A binder for this site on the Rhodoferax antitoxin Xre/MbcA/ParS-like toxin-binding domain-containing protein must satisfy two kinds of chemistry at once. The target's helices present alanine, valine and leucine side chains, while the neighbouring strands and loop present aspartate, serine and threonine, which are costly to remove from water without a hydrogen-bonding partner.

The target sequence is: MQQLVPPSVPPFAMQLPGLSMAGAILRQMTWAGHAAPRSTAGWQDDQQFVALMNAYRSSGGLARAQEVLALFVRRGGPDVATLARWVVQRDVLSFDWHTDSWMPLFQFDPTDMHPLPQLRPVLAELAGVYSAWELAEWFTEPNAWLHGATPADQLGCDAAGVLDAARADRFVANG

The starting design, a 64-residue minibinder, is: MVSRRQLLRALAGPDLSTRIVLALLAEHARKNRHRRSPASVEADEEVVREALGEAAETVIEFMR

Folding the sequences together gives this model.
Amino acid sequence: MQQLVPPSVPPFAMQLPGLSMAGAILRQMTWAGHAAPRSTAGWQDDQQFVALMNAYRSSGGLARAQEVLALFVRRGGPDVATLARWVVQRDVLSFDWHTDSWMPLFQFDPTDMHPLPQLRPVLAELAGVYSAWELAEWFTEPNAWLHGATPADQLGCDAAGVLDAARADRFVANG
Amino acid sequence: MVSRRQLLRALAGPDLSTRIVLALLAEHARKNRHRRSPASVEADEEVVREALGEAAETVIEFMR
């Protein structure tokens, strides 16, 4: 499996030329603006992220926002303003871990890096009932409406099924 | 002229993903301000206003 991300699953430390200034700004923003106390279960938070990262491996993995932008450049995709608009409008799935915004790569068409069009209705169904982290987990969890398959693996081939699963789980969550 | 410190202050919202992508946008826009088309300027400013409302003006000034 090639060309969705670098051939190996690189550490997030794979650096993007020209974005180091943005990285410095993001570090300052995180240190200066954080107010949340560190969890006494900080090791469990890391464990949860590792589990999520592993769960996404079969559908293309995770990338930080700056790594997604590098893929945009390499593949002739859209620009930073377009990615920012998608994040602002909740048209793409992203979640926070430590100082980074992480994006599952299954949601992007690898040829032009646009979000799969069938993604938007699924996000719209669940945005009111799940946090970004919970939504990221939902896409990796075996789903009874999908006969045990995960939404991330099925979105490309059974968009209607994934939407039905989202509607069912929204109904249950609203209880 | 708006400094990076002022930019960071204007972006000090609770949603880290939005803060990250707006910081990336603002730095890219400022770095390339001498070659930006009017359409690109308008698009960038629209994104910032949508995300930040009244706080957008400091970020927009940084981008100019």

All structures and binding effects described here come from computation rather than measurement. Each candidate makes one or two changes to the parent sequence, the best binder up to that point.

The first candidate, L16->A, ranks about level with the parent sequence. In the binder's second helix, L16 rests against target D96 and T99. Alanine gives up T99 but stays against D96 and makes a backbone hydrogen bond to it, suggesting that a large side chain is dispensable here. Leucine is retained.

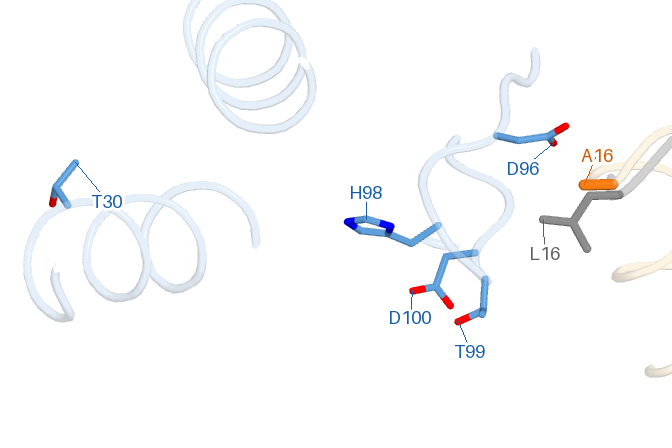
L16->A is shown near target D96 and T99, with the old side chain in gray, the new one in orange and target residues in blue. The close-ups each come from a single predicted structure, whose polar contacts are dashed; the description keeps to bonds found in a majority of the models.

The change L52->A is predicted to impair binding severely and is discarded. L52, in the binder's third helix, has no stable contact with the target, yet the alanine variant cannot be placed on it reliably. The leucine may support the binder's own fold.

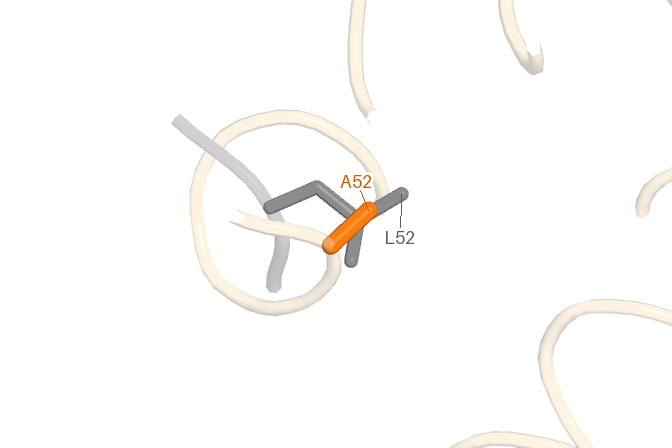
L52->A is shown with no target residue close enough to draw.

Combining L16->I with L24->M gives a candidate that scores above the parent sequence. Isoleucine keeps the contact with target D96 but not T99. Further along the second helix, position 24 exchanges target A22 and L69 for A65 and Q66. Flexible methionine may fit this helical surface better than branched leucine, although the two changes are not separated. Both are carried forward.

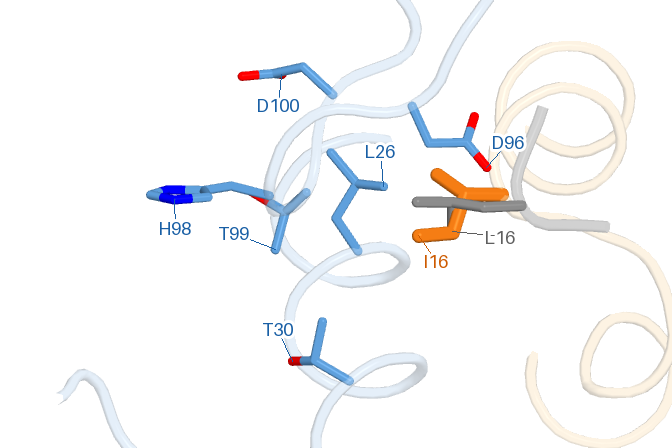
L16->I is shown beside target D96, H98, T99 and D100.

For E50->Q with F62->Y, the predicted effect is positive, and both enter the parent sequence. In the third helix, glutamine lies against target V88 and Q89 and hydrogen-bonds to Q89, just as glutamate does. Position 62, in the fourth helix, makes no lasting target contact with either ring. The pair removes a charge and adds a hydroxyl, but the contacts do not explain the gain.

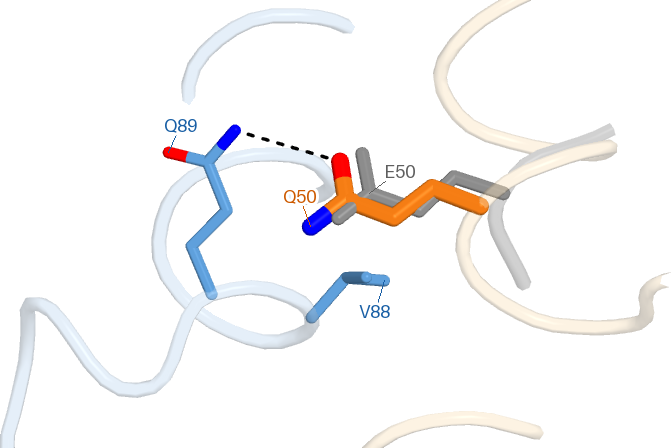
E50->Q is shown with target V88 and Q89.

A candidate carrying V21->N and A51->E is expected to be a much weaker binder. In the parent sequence, V21 meets target A84 and V87, and binder A51 meets target V88. The variant has no dependable binding geometry, plausibly because an amide and a carboxylate would lose water against these nonpolar groups without compensation. Either could be responsible, and neither is kept.

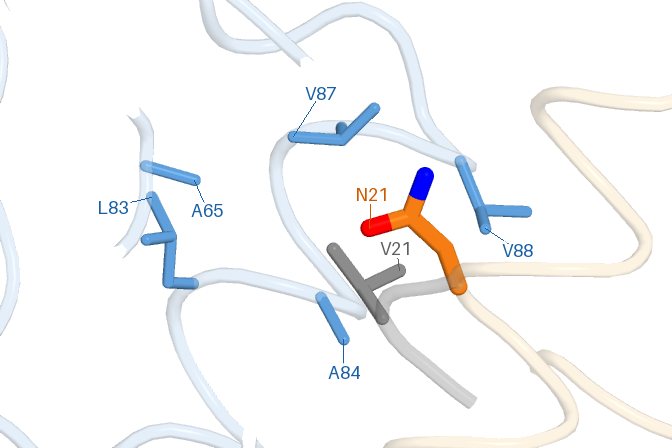
V21->N is shown among target A65, L83, A84, V87 and V88.

On its own, V47->L is predicted to improve binding. Valine at this third-helix position touches target A84 and R85, whereas leucine keeps both and also reaches V88. The extra carbon probably lets it cover more of the target's nonpolar helix face. L47 joins the parent sequence.

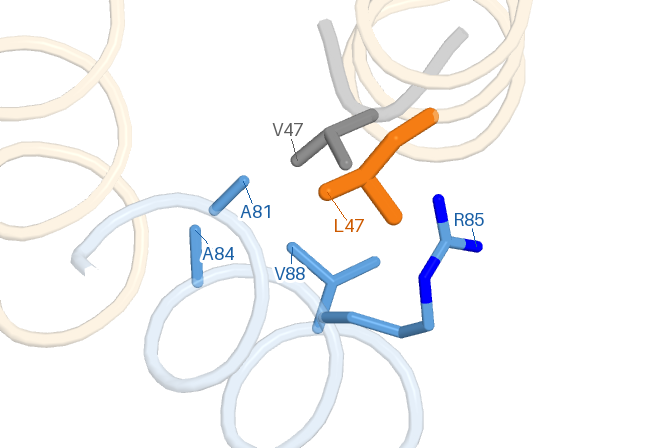
V47->L is shown facing target A81, A84, R85 and V88.

Pairing I16->L with E27->D leaves predicted binding essentially unchanged. Both isomers at position 16 contact target D96, T99 and D100 in this background, and neither acid at position 27 engages the target steadily. The backbone hydrogen bond from position 16 to target D96 disappears, as does the bond from binder Q50 to target Q89, with little apparent net cost. The parent sequence stands.

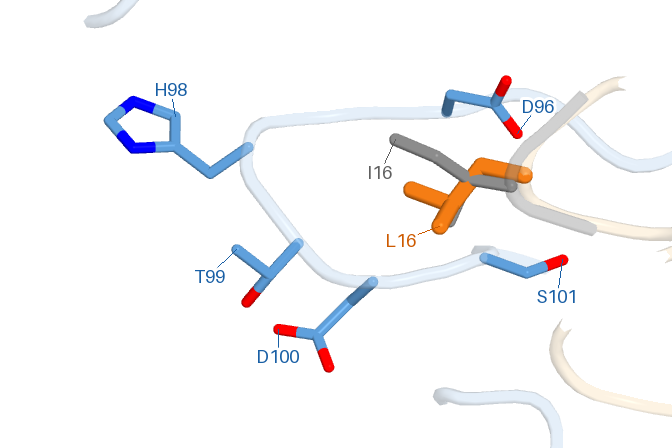
I16->L is shown next to target D96, T99 and D100.

With S17->Y and R19->L, the candidate ranks far lower and is set aside. Binder S17 hydrogen-bonds to target S94, D96 and S101, while R19, also in the second helix, has no persistent partner on the target at this stage. No reliable complex is predicted for the variant. Tyrosine is the likelier cause, since its ring would carry the hydroxyl well beyond the serine's partners.

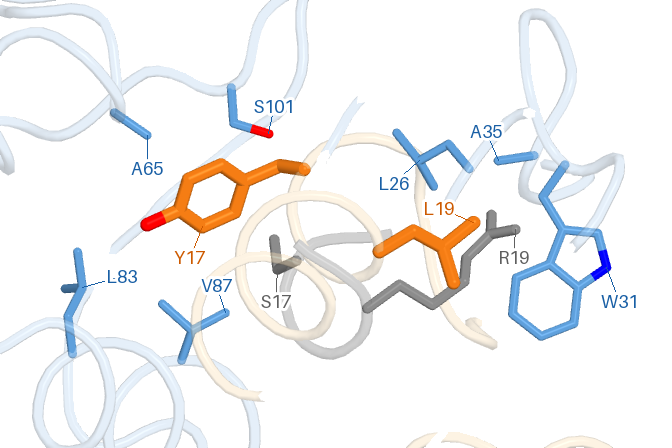
S17->Y and R19->L are shown with target residues including L26, W31, V87 and S101.

The predicted effect of Q6->E is neutral. Neither side chain at this first-helix position holds a contact with the target, so the added charge presumably has little to act on. The change is not adopted.

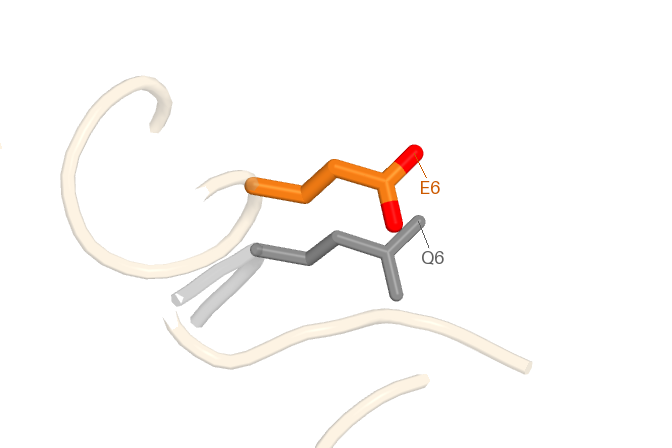
Q6->E is shown without target residues, none being within drawing range.

The S3->T candidate scores about the same as the parent sequence, which is retained. This position lies in the binder's N-terminal loop and forms no stable target contact with or without the extra methyl group.

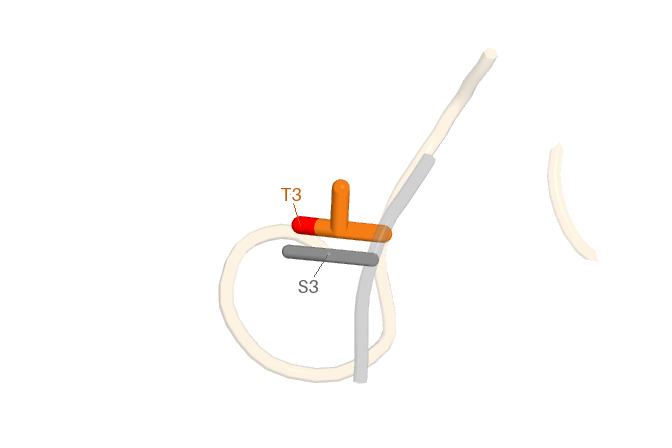
S3->T is shown with no target residue near enough to appear.

Together, R4->E and A23->H rank higher than the parent sequence, and both are kept. In the first helix, R4 lies against target M21 and I25, and in the second, A23 only grazes target L26. Neither replacement maintains a target contact, so the contacts offer no clear explanation for the improvement.

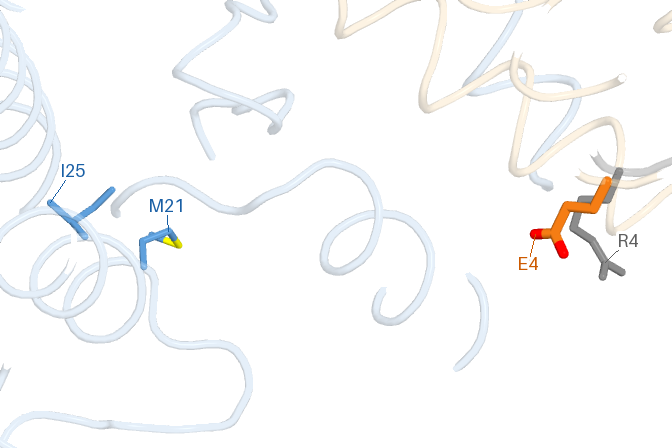
R4->E is shown near target M21 and I25.

The combination of M1->P and I20->R scores below the parent sequence and is dropped. The binder's first residue has no regular target contact in either form. In the second helix, I20 sits against target D100 and S101. Arginine keeps S101 and hydrogen-bonds to the backbone of target T99, but loses D100, while binder M24 loses target L69. The new bond may not repay the lost packing and the cost of partly burying a charge.

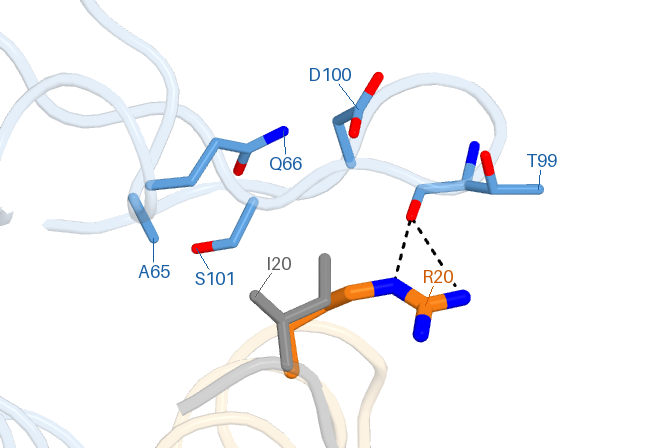
I20->R is shown with target A65, Q66, T99, D100 and S101.

For I16->H with V21->F, the predicted effect is strongly negative. Histidine remains against target D96 and T99 but loses D100 and the backbone hydrogen bond to D96. Phenylalanine adds target A65 and L83 to valine's partners, A84 and V87, yet binder L25 loses its contact with A84. The ring may wedge the helices apart, though histidine could also contribute. Neither change is retained.

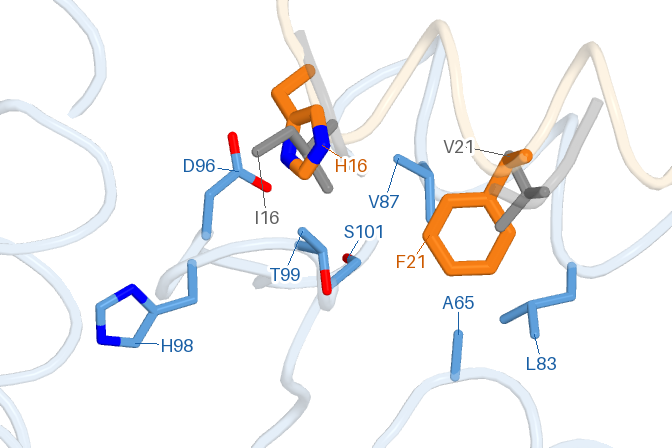
V21->F and I16->H are shown with target residues including A65, L83, V87, D96 and T99.

Introducing I16->A with M24->Q is predicted to impair binding greatly, so the parent sequence stays. Alanine keeps target D96 but loses T99 and D100. Glutamine touches only target L69, where methionine also covers A65 and Q66, and binder V21 gains target L83. Because alanine at position 16 is tolerated in the starting design, suspicion falls mainly on the polar amide at position 24, although the background now differs.

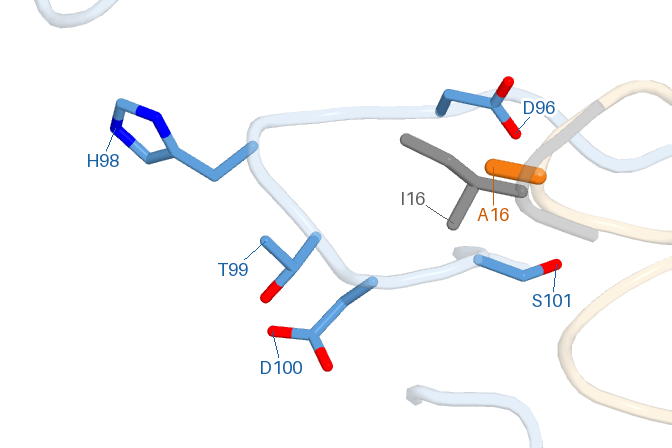
I16->A is shown beside target D96, T99, D100 and S101.

The candidate with S17->T and D44->R scores far below the parent sequence and is not kept. Binder S17 is hydrogen-bonded to target S94, D96 and S101, whereas binder D44 merely brushes target A81. The variant's placement is uncertain, so its contacts cannot be read. Threonine's methyl group may crowd the serine site, or the charge reversal at position 44 may be unfavorable.

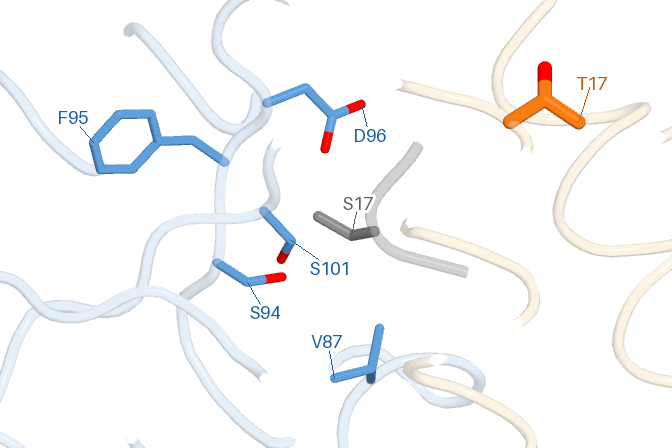
S17->T is shown near target S94, D96 and S101, with the variant laid onto the earlier design's pose.

Changing L22->W and H28->R yields what is expected to be a far weaker binder, and both changes are rejected. In the second helix, L22 makes only glancing contact with target A84 and V88, and H28 rests on target V80. The variant finds no well-defined position on the target. Tryptophan may be too bulky for the binder's own packing, or arginine may cover V80 less well than the histidine ring.

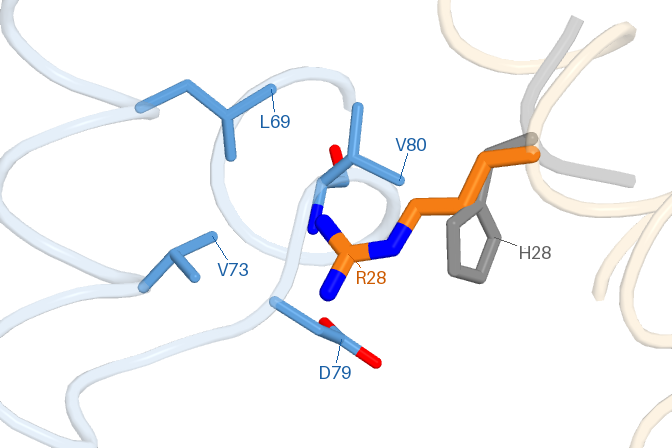
H28->R is shown near target L69, V73, D79 and V80, with the variant superimposed on the earlier design's pose.

The best design overall carries R4->E, L16->I, A23->H, L24->M, V47->L, E50->Q and F62->Y. It ranks far higher than the starting design, and its interface is predicted with confidence.

Its sequence is: MVSERQLLRALAGPDISTRIVLHMLAEHARKNRHRRSPASVEADEELVRQALGEAAETVIEYMR

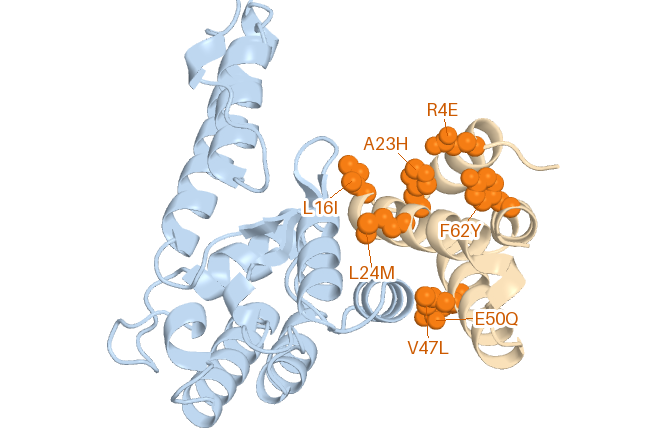
The final complex is shown with the target in pale blue, the binder in pale orange and side chains that differ from the start as orange spheres.

The predictions favor an interface carried by the binder's second and third helices. On the polar side, they favor a small serine at position 17, bonded to target S94, D96 and S101, flanked by isoleucine at 20 and a more tolerant aliphatic position at 16. Against the target's helices, they favor compact valine at binder position 21, methionine at 24 and leucine at 47, the only improvement traced to a single change. Binder L25 and H28 cover target V80, while binder Q50 and A51 cover target V88. Binder L52 is best preserved despite lying outside the interface. With the caution that the evidence comes from paired changes, the predictions argue against extra bulk at positions 17, 21 and 22, polar amides at 21 and 24, and new charges at 20, 28 and 51.